A histidine, clustered with two others on neighboring helices, is the most distinctive residue of this site on the damage-inducible protein DinB from Alphaproteobacteria. Around it lie a charged loop and exposed hydrophobic side chains. The structures here are computed, so every effect on binding is a prediction rather than a measurement.

Target sequence: MLEYLRMMVRYNKWANAKLNTAIMDISDDAYMAKREAFFGSIHGGLNHILLVDRIWRGRVEGNPHPADRLDIIVTDDREAFVSERMVEDDILIDFTDSFDEKSLDEKVTYSSLIGFTGKDPRRLILAHMFNHATHHRGQVHALLTQVPADPPPLDLMIYIRETEAG

Starting minibinder, 78 residues: GKMSLEEARELYDEFREAFKEYKEENGGEADEEEFHKFAIKFFKDRGLDDLADYFEEHFEFMDDEEFWELLKRFAKQQ

Computed backbone of the complex, before any changes:
């Protein structure tokens, strides 16, 4: 489990870097435009992923994030988003690397935003974070195919082959 | 019924406050099962029977994101 999670956090950074390049190559109007999307825009979807990463990391670290809604915009523009996404991705690598197999089995008690108490092992929380990010990156990638953009493929196997070659 | 996205946000905030009050009256904590039962009653008490029925039929347990998405879908449906 630990080896898998360490791969996934590095894939997460790789996939985010690919999307960061793609969003800098579109117009600001395309990036900010209101769309029939889960979080209203490319900007909204990317901010949701960043916010939820911070929420879950805060729960695991015992320092809960203060957000009370999931649709909060936490970065003002795409340059701010890219900067904060890059910083968060490096934090998540250090965070994930800080665990061993024993500490991953320990349960975290947390309060959900809507108010129920959850209790889950760290390994499942980390798996959820990376799965959640992959899910929403897919939604953002789909939006990018609907604008003048050429988003790169985000397949995990492409990442795996690149790391094997190096 | 139909509600606007702004009404869905207000309902979300109202739910959070009502559930906090419920927990204060009932021992201070609530698990996912208690949350689910409270949510169904909360929606029925407000005449949101279609939302309550959908919630009961499709999800017995629900996280933060799915709860918000359910409210948003009802804001856009019918």

The binder's helix 4 points Glu65 at the target's His48, His132 and His136. Helix 1 runs past the target's charged loop, Asp68 to Asp71, and joins helices 2 and 4 around the target segment from Leu113 to Phe116. The starting sequence serves as the best design so far until a trial improves on it.

Trial 1 makes Y12R in helix 1, and predicted affinity is far lower. The binder's Tyr12 packs against target Arg69 and Ile114 and hydrogen bonds to the backbone of Asp68. With arginine, no reliable bound arrangement emerges. Losing the ring and bringing a positive charge beside target Arg69 may both contribute.

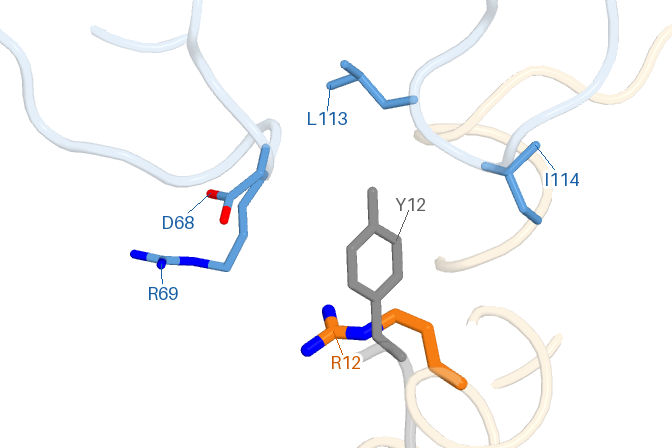
Y12R, with the old side chain in gray, the new one in orange, and target Asp68, Arg69, Leu113 and Ile114 in blue. Only one of the repeated predictions is pictured each time, with dashes for its possible hydrogen bonds; the text follows the consensus of the predictions, so the two can differ.

Trial 2, K76R in helix 4, leaves predicted affinity about the same. The binder's Lys76 only grazes target Glu36, and arginine finds no lasting partner, so little is at stake in this exchange of positive side chains. Lysine stays.

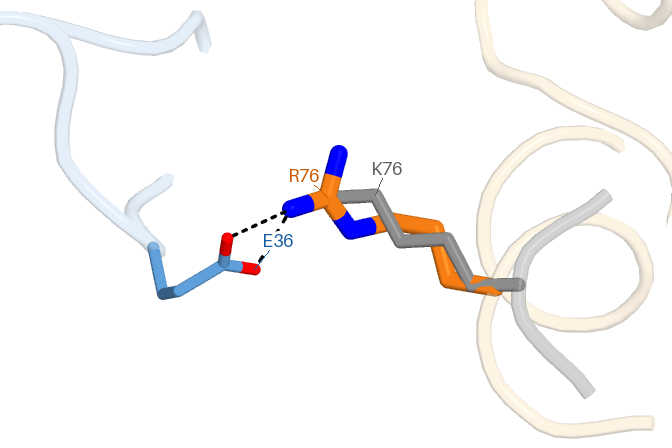
K76R near target Glu36.

Trial 3 combines R9Q, F19Y and A30T, and is strongly disfavored by the calculation. In helix 1, binder Arg9 forms a salt bridge with target Asp71, and binder Phe19 rests on target Gly115 and Phe116. In the following loop, Ala30 makes a backbone hydrogen bond with target Thr117. The variant cannot be placed with confidence, and the loss cannot be assigned to any one mutation.

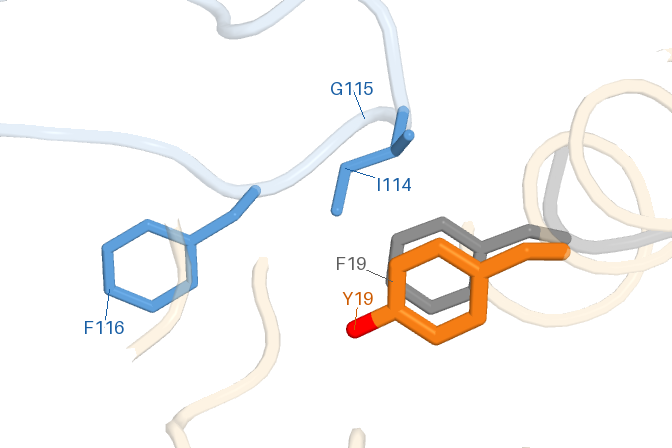
F19Y beside target Ile114, Gly115 and Phe116.

In trial 4, Y12W is predicted to bind better. Tryptophan keeps the hydrogen bond to the backbone of target Asp68 and the packing against Arg69 and Ile114, and it also reaches Leu113. Elsewhere, binder Phe15 and Phe61 gain contact with target Ile114 and Phe116 respectively, while binder Glu65 loses touch with target Leu70. The larger ring probably covers more hydrophobic surface while still donating a hydrogen bond. Y12W is carried forward.

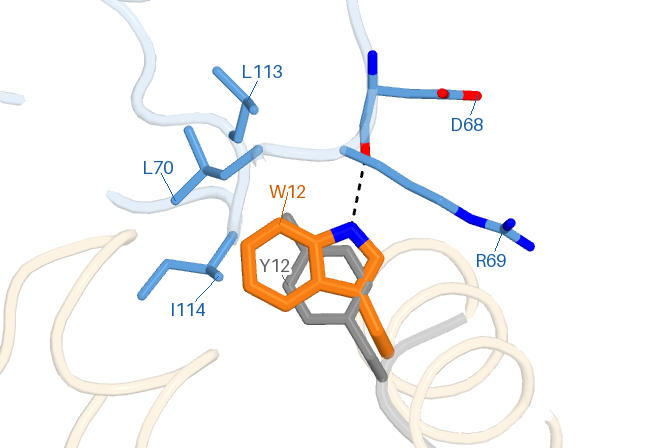
Y12W among target Asp68, Arg69, Leu70, Leu113 and Ile114.

Trial 5 introduces D64E in helix 4, with no clear change in predicted affinity. Either acid forms a salt bridge with target Arg59 and a hydrogen bond to the Leu113 backbone. The longer glutamate adds packing against target Leu70 and Ile114 but gives up hydrogen bonds to Ser112 and the Ile114 backbone, and the new contacts of binder Phe15 and Phe61 disappear. Gains and losses seem to cancel, and the mutation is not kept.

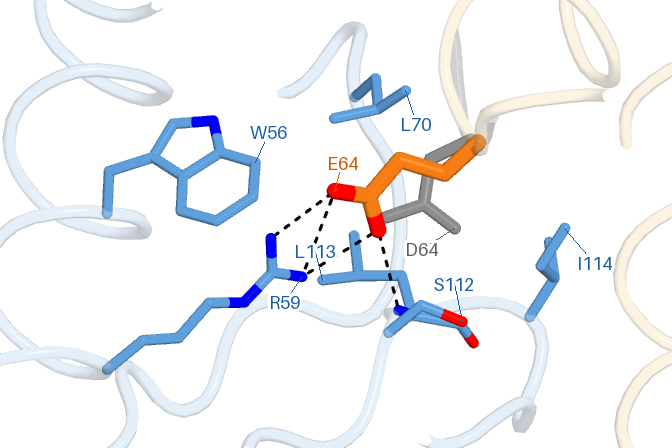
D64E with target Arg59, Leu70, Ser112, Leu113 and Ile114.

Trial 6 places D63W in the loop before helix 4, and the design is predicted to bind worse. The binder's Asp63 only brushes target Ile114 and Phe116. Tryptophan reaches target Tyr110, but binder Phe15 loses target Ile114, and binder Ala30 loses its backbone bond to target Thr117. Accommodating the bulky ring may shift the surrounding interface.

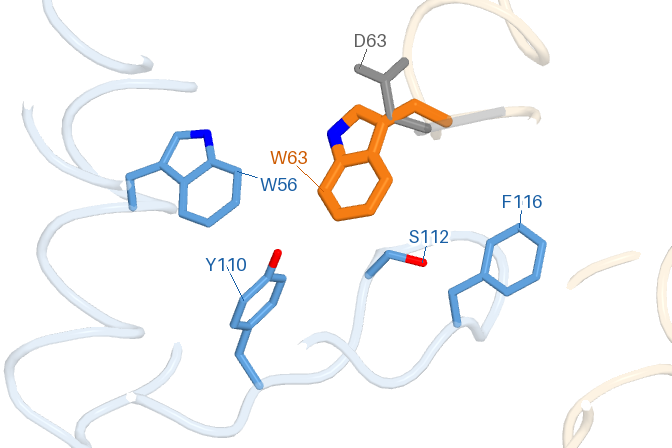
D63W near target Trp56, Tyr110, Ser112 and Phe116.

With R16K, A30N and E69N together in trial 7, predicted affinity is lower. In helix 1, binder Arg16 forms a salt bridge with target Asp68 and bonds to the Leu113 backbone; lysine trades these for a bond to the Asp68 backbone. Binder Asn30 loses the backbone link to target Thr117, whereas binder Asn69 lies against target Phe38 just as glutamate does. Binder Phe15, Glu32 and Trp68 also lose packing. The contacts cast suspicion on positions 16 and 30, but neither is tested alone.

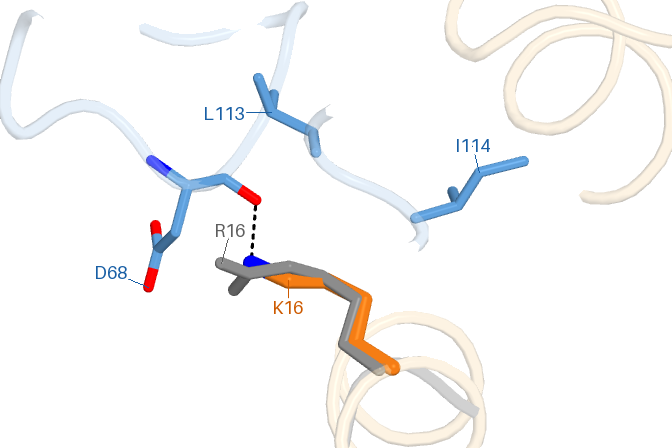
R16K beside target Asp68, Leu113 and Ile114.

Trial 8 makes K72S in helix 4 and is neither favored nor disfavored by the calculation. The binder's Lys72 hydrogen bonds to the backbone of target Phe38, while the short serine makes no persistent contact. That bond appears to be worth little, perhaps because water competes for it. The best design so far is unchanged.

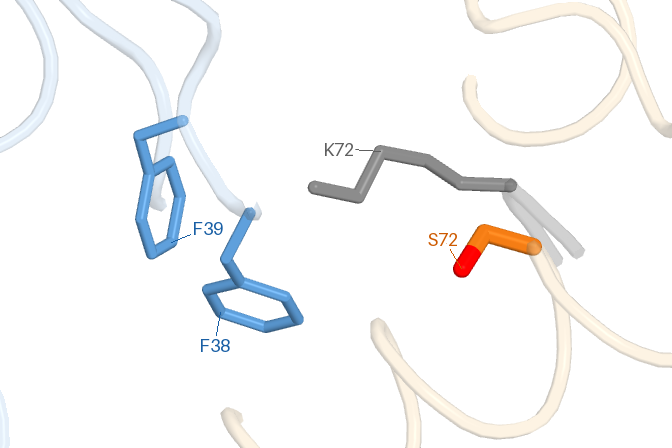
K72S near target Phe38 and Phe39.

Trial 9, F35K in helix 2, is predicted to bind far worse. The binder's Phe35 nestles against target Ile114 and Phe116, and the lysine variant has no dependable docked position. A charge is probably costly in this hydrophobic patch, and removing the ring may also disturb the binder's own core.

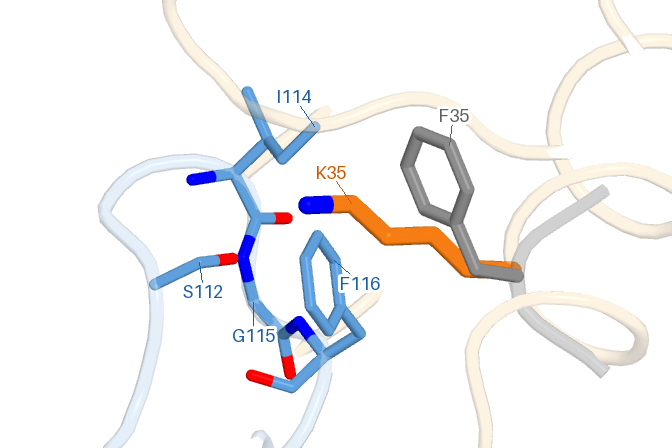
F35K laid onto the earlier design's pose, with target Ser112, Ile114, Gly115 and Phe116.

Trial 10 puts D13W in helix 1, and the calculation strongly disfavors it. The salt bridge from binder Asp13 to target Arg69 gives way to tryptophan packing against target Asp68. Neighbors suffer too: binder Arg9 and Phe15 lose packing, and binder Arg16 loses its salt bridge to target Asp68. The small acid likely helps organize a network of charges that a large neutral ring cannot support.

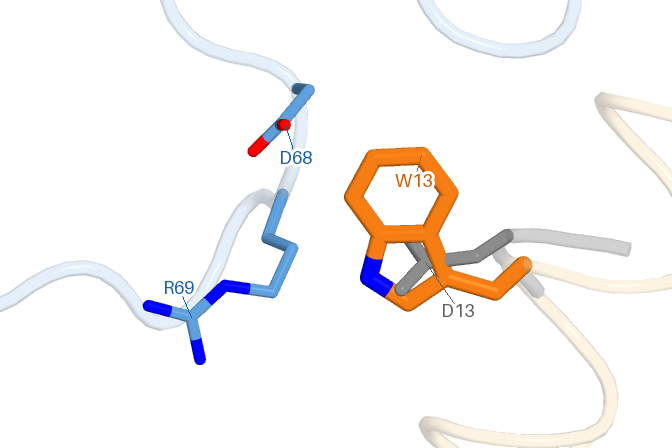
D13W beside target Asp68 and Arg69.

For trial 11, which joins R16H, F19G and E65I, predicted affinity is much lower. The mutations remove the arginine that pairs with target Asp68, the ring that covers target Gly115 and Phe116, and the glutamate that hydrogen bonds to the target histidines. No trustworthy complex results, so their separate effects are unknown.

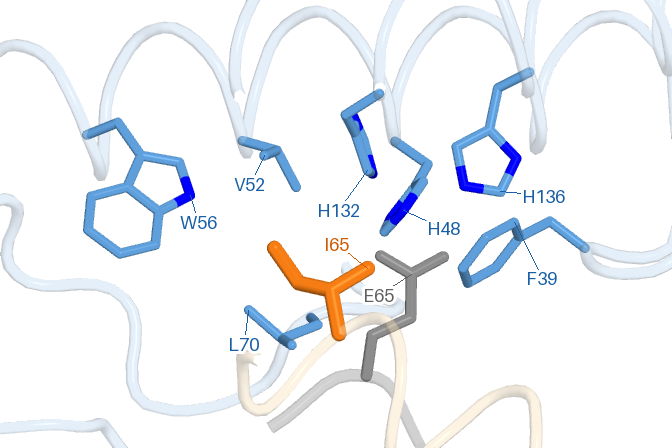
E65I among target His48, Val52, Leu70, His132 and His136.

Trial 12 brings together R16G, F35M and E65Y, and the variant is predicted to bind much worse. Glycine cannot supply the salt bridge of binder Arg16 and may loosen helix 1. Methionine replaces the flat ring against target Ile114 and Phe116, and tyrosine puts neutral bulk where an acid meets the histidines. Any of these could matter, but the modeled placement is too uncertain to tell.

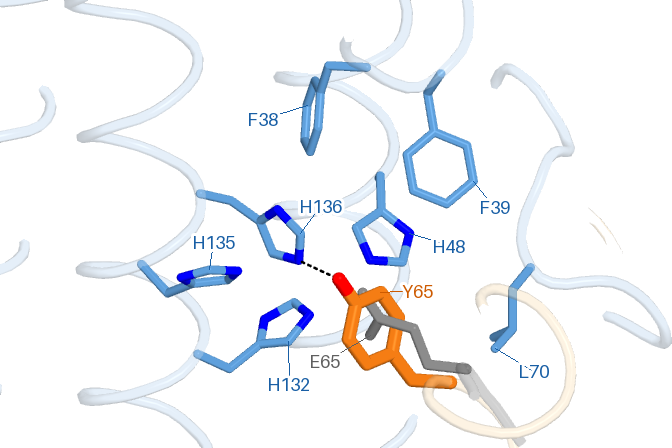
E65Y with target Phe38, His48, His132, His135 and His136.

Trial 13 makes E65R alone, and predicted affinity falls sharply. The binder's Glu65 hydrogen bonds to target His48, His132 and His136. Arginine lies against target Phe38 and Leu70 but makes none of those bonds, and binder Lys72 loses its link to the target backbone. This suggests that the histidine cluster needs a hydrogen bond acceptor, for which packing is a poor substitute.

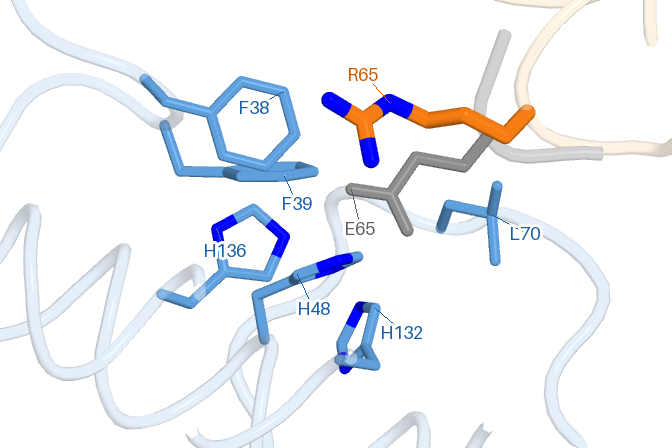
E65R among target Phe38, His48, Leu70, His132 and His136.

Trial 14 combines F15T, D64E and K72L, and is favored by the calculation. In helix 1, the smaller Thr15 preserves contact with target Ile114. Binder Glu64 keeps the salt bridge to target Arg59 and reaches Leu70, while binder Leu72 replaces a backbone hydrogen bond with packing against target Phe38. The salt bridge from binder Arg16 to target Asp68 is lost, as is some packing by binder Phe61 and Trp68.

Leucine against an aromatic ring is a plausible gain, but no variant isolates it. Since D64E alone changes little, the benefit presumably comes from the other mutations or from the combination. All three pass into the best design so far.

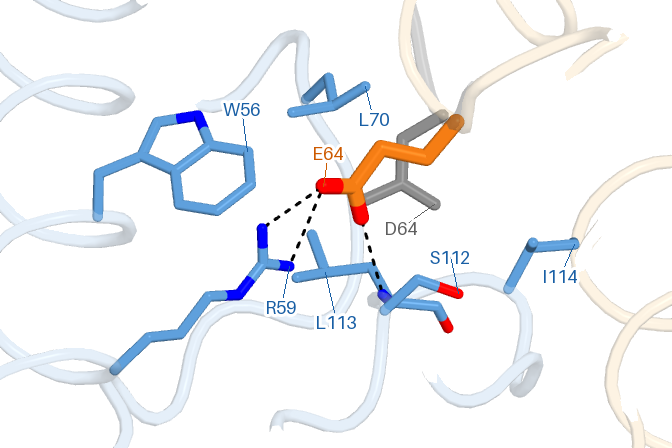
D64E beside target Trp56, Arg59, Leu70, Ser112 and Leu113.

In trial 15, F19M gives lower predicted affinity. The ring of binder Phe19 covers target Gly115 and Phe116, whereas methionine only skims Ile114. Binder Thr15 also loses target Ile114, and added packing by binder Trp12, Arg16 and Glu64 does not make up the difference. A flat ring probably fits over the exposed glycine backbone better than a flexible chain does, and Phe19 stays.

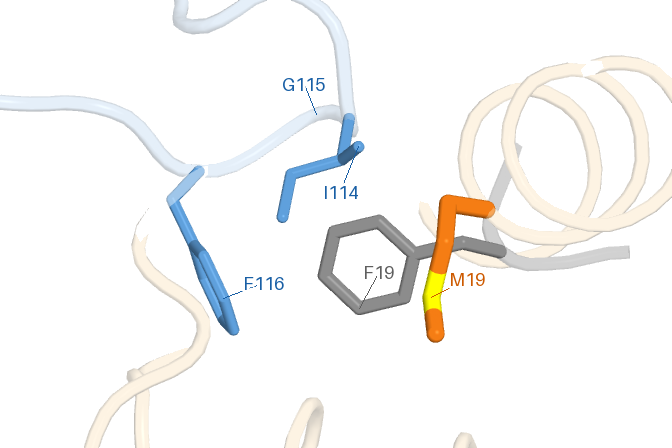
F19M near target Ile114, Gly115 and Phe116.

Trial 16, E69M in helix 4, is predicted to bind about equally well. Glutamate and methionine both lean on target Phe38, as asparagine does in trial 7, so this contact seems not to depend on charge. The binder retains Glu69.

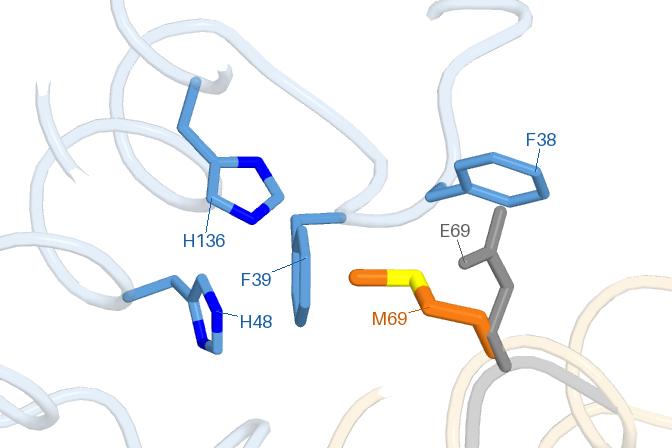
E69M with target Phe38, Phe39, His48 and His136.

Trial 17 makes E65D, which the calculation disfavors. Aspartate still hydrogen bonds to the target histidines but loses the packing against Phe38 and His132. The variant falls behind even though binder Arg16 regains its salt bridge and binder Trp68 again meets target Phe39. The penalty is smaller than with arginine, suggesting that the acid group matters most and that glutamate's length improves the fit. Glu65 stays.

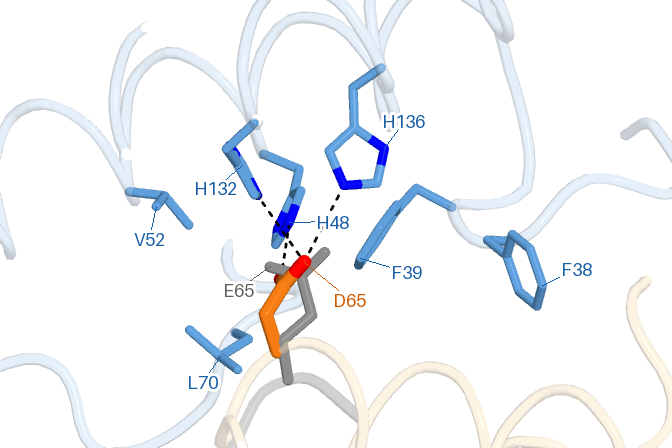
E65D among target Phe38, Phe39, His48, His132 and His136.

The best design overall comes from trial 14. It carries Y12W, F15T, D64E and K72L, has a confidently modeled interface, and is predicted to bind far better than the starting design.

Final sequence: GKMSLEEARELWDETREAFKEYKEENGGEADEEEFHKFAIKFFKDRGLDDLADYFEEHFEFMDEEEFWELLLRFAKQQ

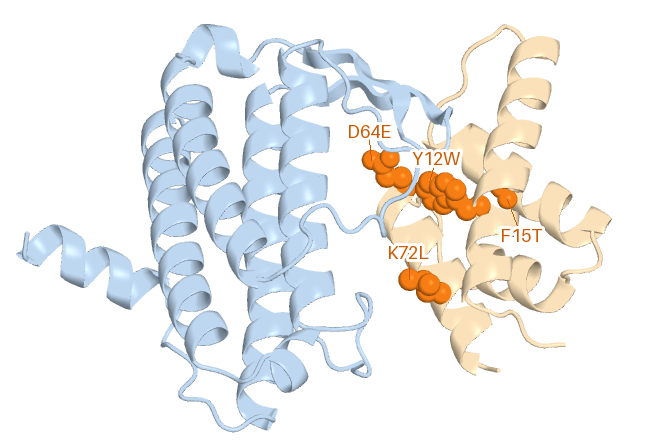
The final complex, with the target in pale blue, the binder in pale orange and the side chains that differ from the start as orange spheres.

The predictions favor a binder that offers glutamate at position 65 to the target histidines and surrounds target Leu113 to Phe116 with aromatic rings: tryptophan at 12 and phenylalanine at 19 and 35. They also favor keeping binder Asp13 opposite target Arg69. The preferred models hold an acid at 64 against target Arg59, an arginine at 9 against target Asp71, and the backbone of binder Ala30 against target Thr117. Threonine at 15 and leucine at 72 are supported only as a set with glutamate at 64, while positions 69 and 76 tolerate the single mutations tried.

By the same predictions, the changes to avoid are positive charges at binder positions 12, 35 and 65, bulky rings at 13 and 63, a flexible replacement for the ring at 19, and a shorter acid at 65.